Q: The target is an AbrB family transcriptional regulator from Thermoprotei.

Target sequence: MYNLDMASGISRVRRVRRSMVITKLPYVTKIYINYQVLIPASLVKALNIENVWYADITIEYFGQEITLERVKLLRTRNTASRQFTIPKEVREKYGIKPLDEIKIKAIVPVE

Starting binder: SDDFFKEFKEFKKDFLENDGDLEEAQRFFDYMQKKFLKLGRVKDLKKFQKRFAKFRNEQLEEYQDDQ

Predicted structure:
Amino acid sequence: MYNLDMASGISRVRRVRRSMVITKLPYVTKIYINYQVLIPASLVKALNIENVWYADITIEYFGQEITLERVKLLRTRNTASRQFTIPKEVREKYGIKPLDEIKIKAIVPVE
Amino acid sequence: SDDFFKEFKEFKKDFLENDGDLEEAQRFFDYMQKKFLKLGRVKDLKKFQKRFAKFRNEQLEEYQDDQ
């Protein structure tokens, strides 16, 4: 039943990725398991934050604005994509769960 | 069940061979999650989520192993 979809699924994912360019905030995305959030390479470049290691990040979650202070921007191999982790204190306080949707509203470099 | 993990294996191979980025991986995750949910295969979805998280961490410069 699903053998026909395997190759098609991979091709569809690649084709969609090539046609999408995200360059502006706000940016709506999902939280992965382990509370990691991806900042796409195109957005990192557009915001000129490739050399940034830490940032204050403002997100919106169920209508609430939350500022994540001095989170580390984790580097990825071969691309300008960055990741950050929702701090434990924040995810516990607001009941944030993996796969929930958030809106990234601001990324402000800090030391 | 086995077909979905074969899809993941093929995705990983293609991703590494073409210097893929995590935006592609994020879309692949969403695609697989949708398929598992449509079939009501919650156990397989949880297993996939854990394996995918490991794969995603392996793409970080600072996080190569299960540290």

A: All structures and binding effects here are computed predictions, not experimental measurements.

Q: Could changing the binder's aspartate 3 to tyrosine, glutamate 7 to phenylalanine, aspartate 30 to glutamate and asparagine 57 to histidine weaken the interaction?

A: These helical positions have no contacts to go by, since the starting binder has no reliable placement. Yes, the replacements likely weaken it. The variant can't be placed either, so the cause is unclear.

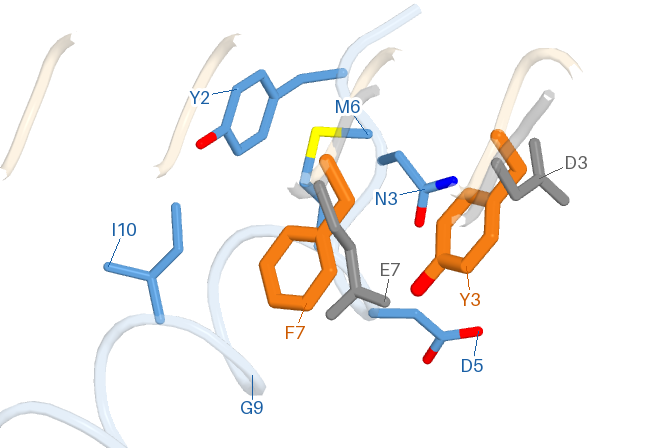
Glutamate 7 to phenylalanine and aspartate 3 to tyrosine near target Met6 and Ile10, with old side chains gray, new ones orange and target residues blue. In every panel, a dashed line is a polar contact in that particular model; some don't hold up in repeat predictions, and the text doesn't count them.

Q: If we change glutamate 61 to isoleucine, in the unplaced binder's tail, do we lose affinity?

A: No, predicted affinity is about the same. The binding mode remains uncertain, and the starting sequence stays as the baseline.

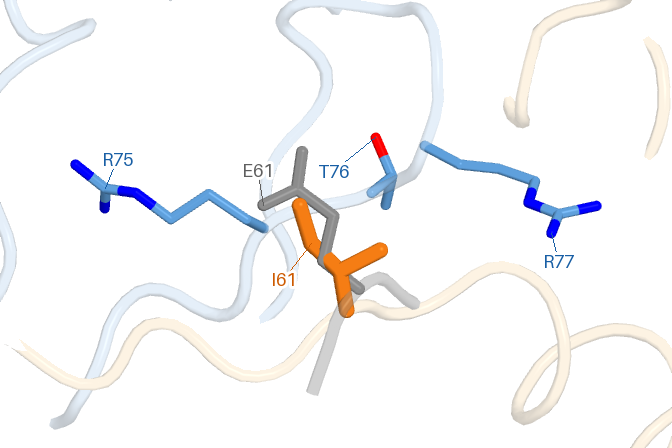
Glutamate 61 to isoleucine beside target Arg75, Thr76 and Arg77.

Q: True or false: changing glutamate 23 to glutamine and arginine 27 to isoleucine in helix 2, plus aspartate 66 to asparagine in the tail, loosens binding.

A: False; this design is predicted to bind more tightly and becomes the baseline. It takes a defined position, with Gln23 hydrogen-bonding to target Arg17 and Ile27 lying against target Val13, Val16, Arg17 and Met20. Asn66 makes no lasting contact. Isoleucine plausibly suits this greasy patch beside a positive charge better than arginine does, though the replacements aren't separated.

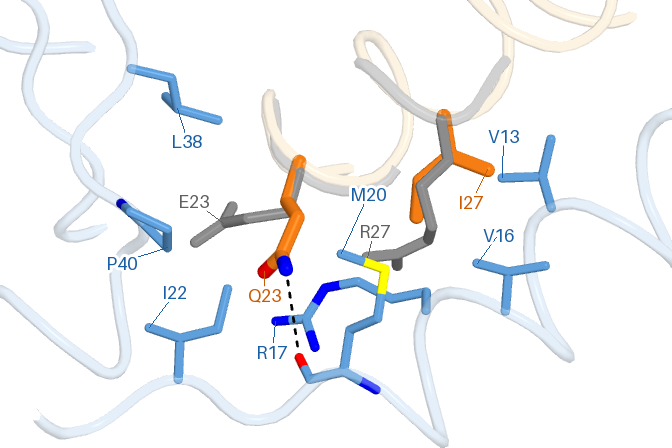
Glutamate 23 to glutamine and arginine 27 to isoleucine near target Val13, Val16 and Arg17.

Q: Assess whether glutamate 24 to tryptophan with glutamine 59 to tyrosine damages binding.

A: Glu24 rests against target Val13 and Arg17, while Gln59, in helix 3, hydrogen-bonds to target Arg77. Predicted binding suffers badly, and no dependable arrangement remains. A bulky ring may fit poorly beside Arg17, but either replacement could be responsible.

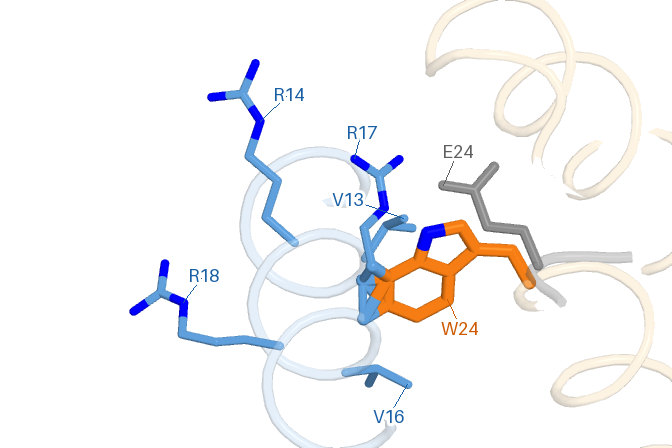
Glutamate 24 to tryptophan near target Val13 and Arg17.

Q: Describe how a design with glutamine 26 to isoleucine, phenylalanine 28 to isoleucine and aspartate 30 to alanine binds compared with the baseline.

A: In helix 2, Gln26 hydrogen-bonds to target Thr29 and Tyr32, Phe28 touches target Val13, and Asp30 forms a salt bridge with target Lys30. The variant is expected to bind far more weakly. It has no clear placement, perhaps because several neighboring contacts are disturbed at once.

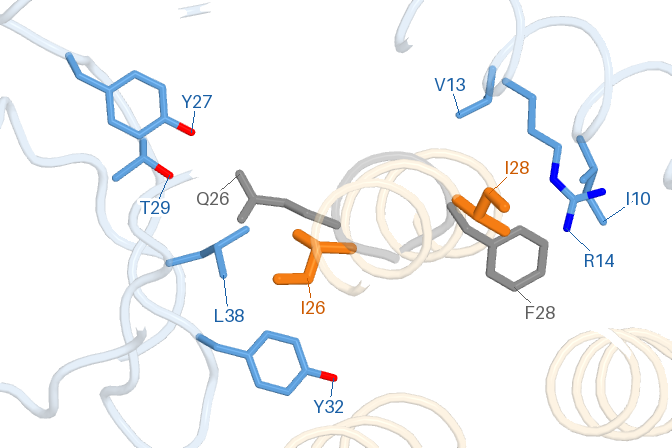
Glutamine 26 to isoleucine and phenylalanine 28 to isoleucine near target Val13, Tyr32 and Leu38.

Q: Could glutamate 24 to isoleucine, tyrosine 31 to serine, leucine 60 to aspartate and glutamate 61 to glutamine weaken the interaction?

A: Glu24 meets target Val13 and Arg17, Tyr31 target Gly9 and Arg12, Leu60 target Leu74, and Glu61 target Arg75 and Thr76. Yes, they likely weaken it greatly. The binder's position becomes uncertain; lost packing may contribute, but no single replacement can be blamed.

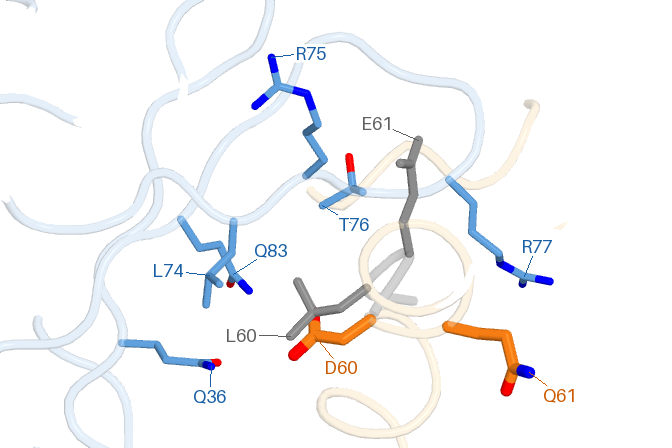
Leucine 60 to aspartate and glutamate 61 to glutamine, overlaid on the earlier design's pose near target Leu74 and Arg75.

Q: If we change leucine 22 to isoleucine and asparagine 57 to serine, do we lose affinity?

A: Leu22 sits against target Leu38, Thr76 and Gln83, and Asn57 hydrogen-bonds to target Asn34. No, modelled affinity holds, and the baseline stays. Ile22 still reaches Leu38 and Thr76, while Ser57 only grazes Asn34, suggesting that this hydrogen bond is dispensable.

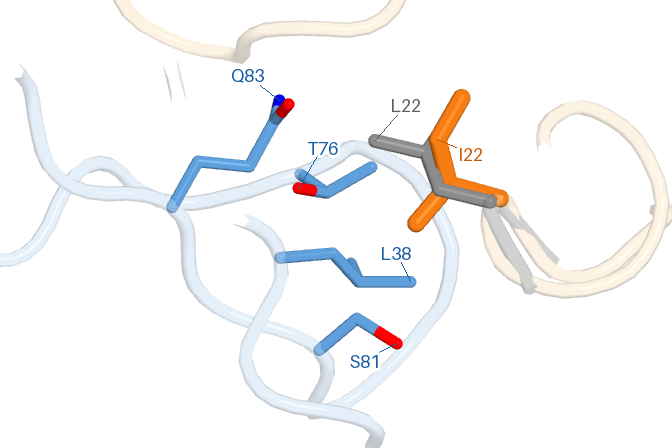
Leucine 22 to isoleucine among target Leu38, Thr76 and Gln83.

Q: True or false: the aspartate 21 to asparagine variant binds less tightly than the baseline.

A: Asp21, in the loop before helix 2, forms a salt bridge with target Arg17 and touches target Thr79. True, it is predicted to bind far less tightly, with no settled position. Asparagine is nearly the same size but neutral, which points to the charge as what matters.

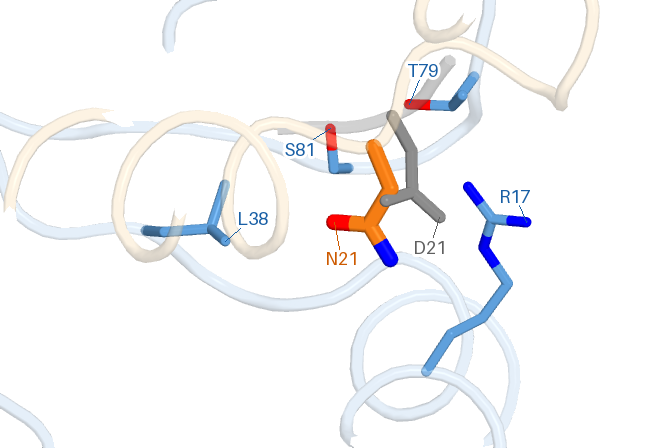
Aspartate 21 to asparagine near target Arg17, Thr79 and Ser81.

Q: Describe how the phenylalanine 29 to isoleucine variant compares with the baseline.

A: Phe29 contacts target Tyr32 and Leu99. The variant should bind about as well, and isn't adopted. Ile29 keeps only the Tyr32 contact, so reaching Leu99 seems optional, although new hydrogen bonds from binder Glu58 and Leu60 to target Arg77 may compensate.

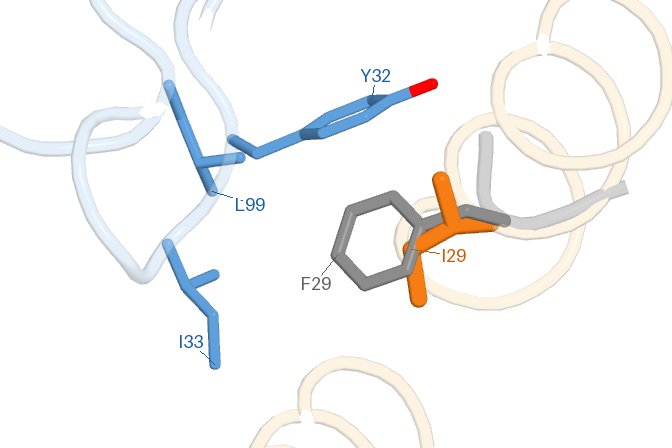
Phenylalanine 29 to isoleucine beside target Tyr32 and Leu99.

Q: Could glutamate 7 to glutamine, phenylalanine 11 to tyrosine and glutamate 61 to glutamine weaken the interaction?

A: Glu7 skims target Gly9, Phe11 brushes target Ile10 and Val13, and Glu61 pairs backbones with target Arg75. Weakening is unlikely; predicted binding stays similar, leaving the baseline unchanged. Gln7 meets target Met6, and Tyr11 still brushes Ile10. Gln61 preserves the backbone hydrogen bond, which presumably needs no particular side chain.

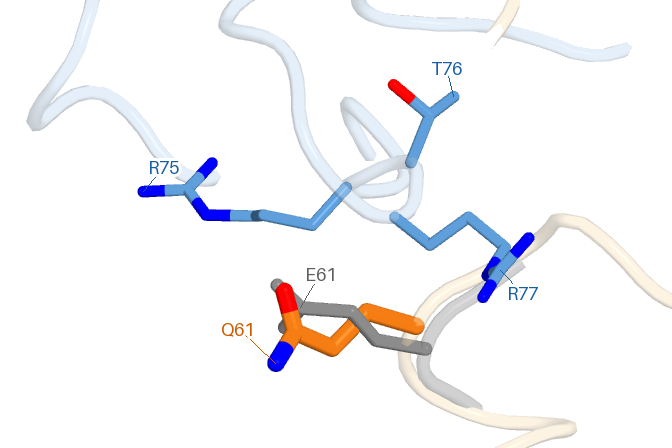
Glutamate 61 to glutamine alongside target Arg75, Thr76 and Arg77.

Q: If we change phenylalanine 11 to arginine, at that light contact with target Ile10 and Val13, do we lose affinity?

A: Yes, computed affinity falls, and the binder can't be placed reliably. A positive charge may be unwelcome beside this arginine-rich target helix, or the ring may support the binder's own fold.

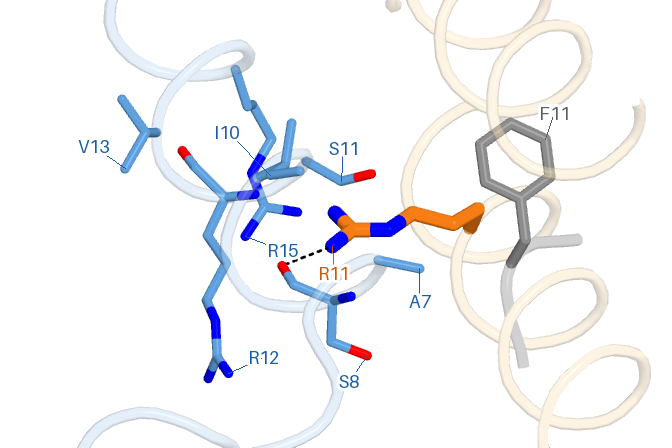
Phenylalanine 11 to arginine near target Ile10, Arg12 and Val13.

Q: True or false: changing glutamate 24 to aspartate, against target Val13 and Arg17, loosens binding.

A: False; predicted binding tightens, and this is the new baseline. Asp24 keeps both contacts and adds a salt bridge to Arg17, while binder Asp21 gains hydrogen bonds to target Thr79 and Ser81. The shorter side chain probably positions its charge better.

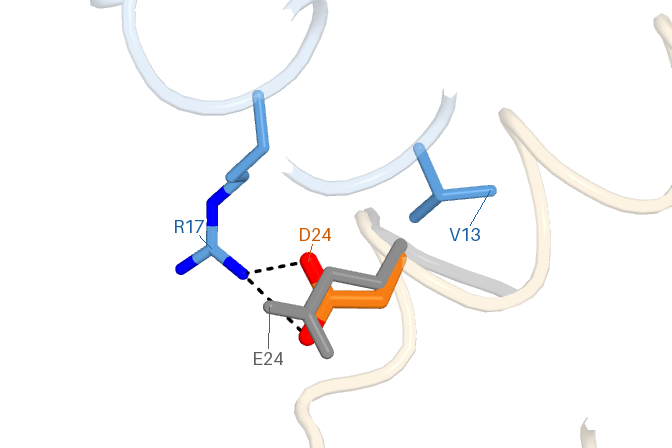
Glutamate 24 to aspartate beside target Val13 and Arg17.

Q: Assess whether phenylalanine 4 to methionine, phenylalanine 11 to methionine and leucine 60 to phenylalanine damage binding.

A: Phe4 has no regular target partner, Phe11 touches target Val13, and Leu60 lies against target Leu74 and Gln83. Modelled binding suffers severely. Met11 only grazes target Ile10, while Phe60 additionally reaches target Arg75 and Thr76. Binder Asp21 loses target Thr79, however, and Asp30 loses its salt bridge to target Lys30, suggesting a costly shift across the interface.

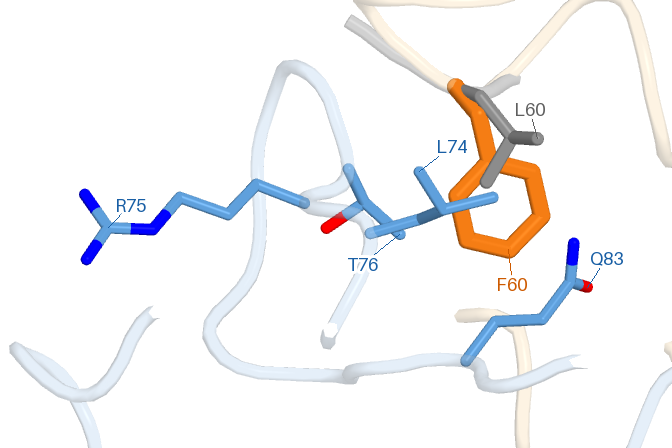
Leucine 60 to phenylalanine among target Leu74, Thr76 and Gln83.

Q: Describe binding after phenylalanine 4 to leucine, glutamate 7 to alanine, phenylalanine 29 to methionine and arginine 56 to glutamine.

A: Phe4 makes no stable contact, Glu7 touches target Met6, and Phe29 target Tyr32 and Leu99. Arg56, in helix 3, leans on Tyr32 and hydrogen-bonds to target Gln36 and Gln83. Predicted binding is weaker than the baseline's. Leu4 and Ala7 lack steady contacts, Met29 keeps only Tyr32, and Gln56 only Gln83. These losses may add up.

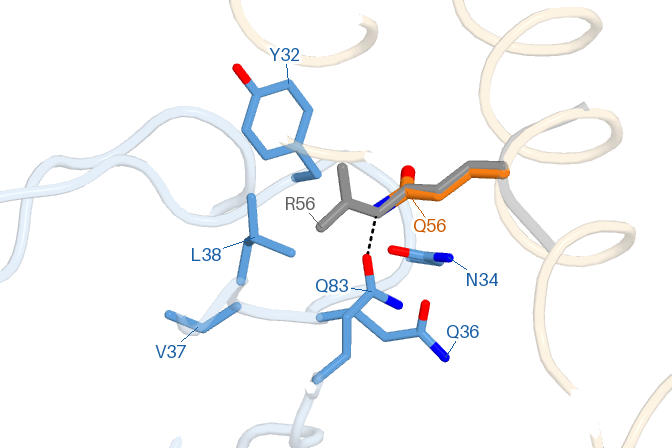
Arginine 56 to glutamine near target Tyr32, Gln36 and Gln83.

Q: Could aspartate 14 to glutamate and tyrosine 63 to glycine weaken the interaction?

A: Asp14, in helix 1, touches target Ile10 and pairs with target Arg14; Tyr63 just brushes target Arg77. Weakening is unlikely; they are expected to strengthen it, and both join the baseline. Glu14 trades the salt bridge for hydrogen bonds to the backbone of target Gly9 and Ile10, while Gly63 has no lasting contact. Glutamate's longer reach may help, though its effect isn't isolated.

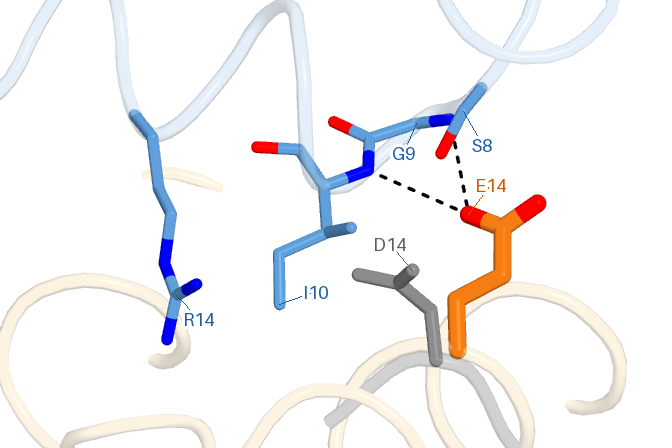
Aspartate 14 to glutamate near target Gly9, Ile10 and Arg14.

Q: If we change phenylalanine 11 to leucine, asparagine 18 to isoleucine and arginine 56 to lysine, do we lose affinity?

A: Phe11 and Asn18 touch target Ile10, Asn18 also bonds to target Arg14, and Arg56 bonds to target Gln36 and Gln83. Yes, predicted affinity falls sharply. Leu11 keeps Ile10, but Ile18 disengages and Lys56 makes only glancing contacts. Positive charge alone seems insufficient to engage that patch.

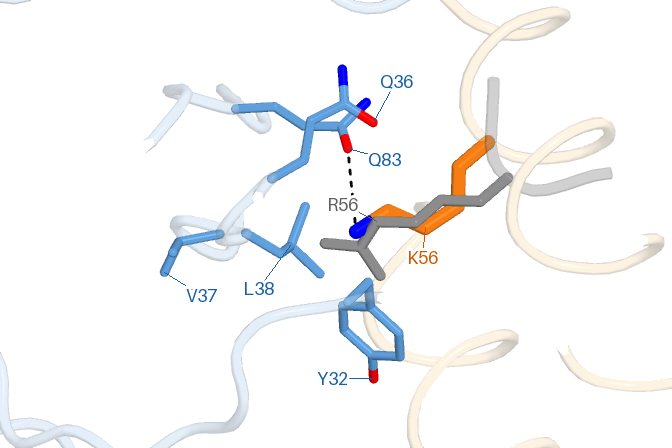
Arginine 56 to lysine near target Tyr32, Gln36 and Gln83.

Q: True or false: a design with leucine 22 to serine, glutamine 23 to tyrosine and phenylalanine 29 to isoleucine binds less tightly.

A: Leu22 contacts target Leu38 and Thr76, Gln23 target Arg17 and Leu38, and Phe29 target Tyr32 and Leu99. True, modelled binding is far weaker. Ser22 keeps only Leu38, Ile29 only Tyr32, and Tyr23 leaves Arg17 for target Met20, Ile22, Tyr27 and Pro40. Since Ile29 alone is tolerated in an earlier baseline, the other two are likelier causes.

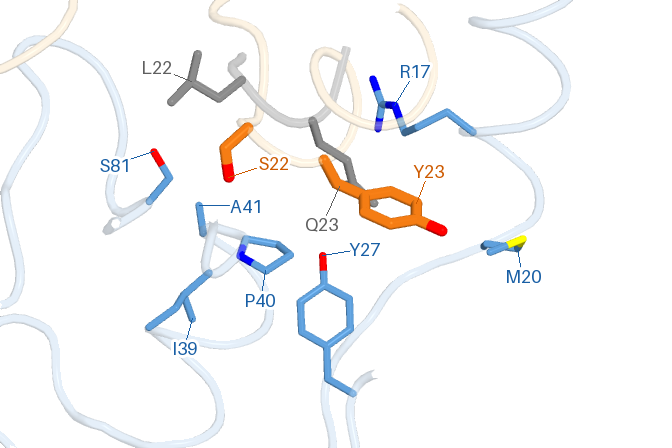
Glutamine 23 to tyrosine and leucine 22 to serine near target Arg17, Met20 and Pro40.

Q: Assess whether glutamine 26 to leucine, alanine 53 to serine, arginine 56 to tyrosine and glutamate 61 to isoleucine damage binding.

A: Gln26 rests on target Tyr32 and Leu38, Ala53 skims target Ile33 and Asn34, Arg56 bonds to target Gln36 and Gln83, and Glu61 pairs with target Arg75's backbone. They don't; predicted binding improves, and all four enter the baseline.

Leu26 offers the same partners a nonpolar surface, Ser53 hydrogen-bonds to Asn34, and Tyr56 lies against Gln36 and Gln83. Ile61 keeps the backbone bond and adds target Thr76 and Arg77. Better packing may outweigh arginine's lost hydrogen bonds, but the credit belongs to the set.

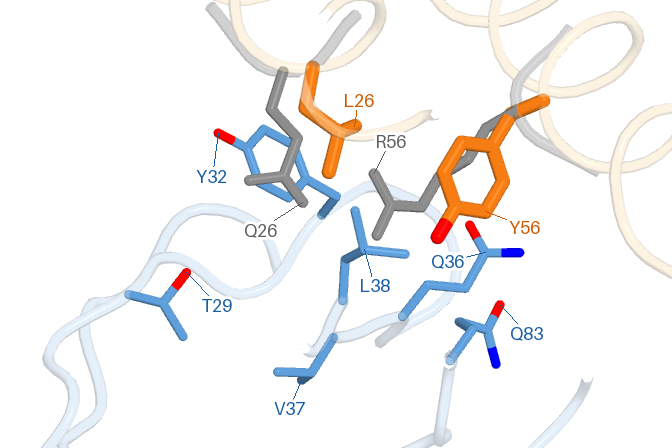
Arginine 56 to tyrosine and glutamine 26 to leucine among target Tyr32, Gln36, Leu38 and Gln83.

Q: Describe how the isoleucine 27 to alanine variant compares with the baseline.

A: Ile27 covers target Val13, Val16 and Arg17. The variant is predicted to bind more weakly. Ala27 reaches only Val13, and binder Asp21 loses its salt bridge to Arg17. Isoleucine's bulk probably both fills the patch and helps hold that arginine in place.

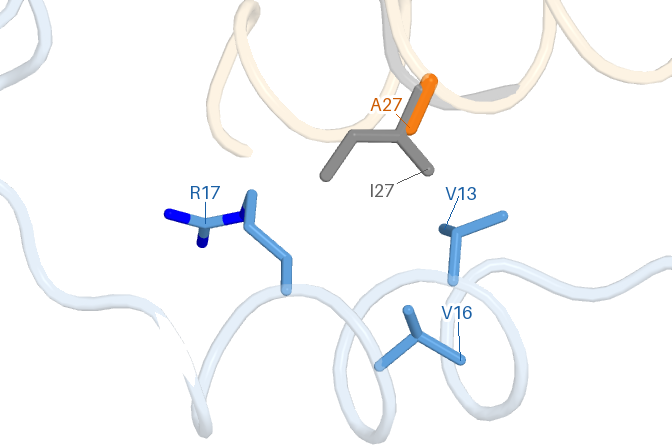
Isoleucine 27 to alanine beside target Val13, Val16 and Arg17.

Q: Which design comes out best overall?

A: The one carrying Glu14, Gln23, Asp24, Leu26, Ile27, Ser53, Tyr56, Ile61, Gly63 and Asn66. It is predicted to bind far better than the start, with a confidently modelled interface.

Final binder: SDDFFKEFKEFKKEFLENDGDLQDALIFFDYMQKKFLKLGRVKDLKKFQKRFSKFYNEQLIEGQDNQ

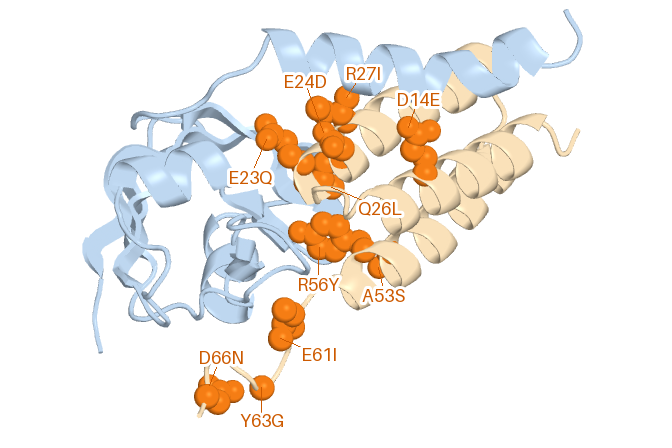
The final complex, with the target pale blue, the binder pale orange and side chains that differ from the start as orange spheres.

Q: What does this target want from a binder?

A: The predictions favor surrounding target Arg17 with short acidic side chains at binder positions 21 and 24 and a sizeable hydrophobic one at 27, which also covers target Val13 and Val16. Single replacements support all three.

Less directly, they favor glutamate at 14, glutamine at 23, aliphatic residues at 22 and 26 against target Leu38, and aspartate at 30 facing target Lys30. Serine at 53 and tyrosine at 56 suit the polar patch around target Asn34 and Gln36, while positions 59 and 61 pair backbones with target Arg77 and Arg75.

They argue against neutralizing position 21, shrinking 27 to alanine or putting arginine at 11. Combined replacements also caution against bulky hydrophobic residues at 24, serine at 22 with tyrosine at 23, and lysine or glutamine at 56.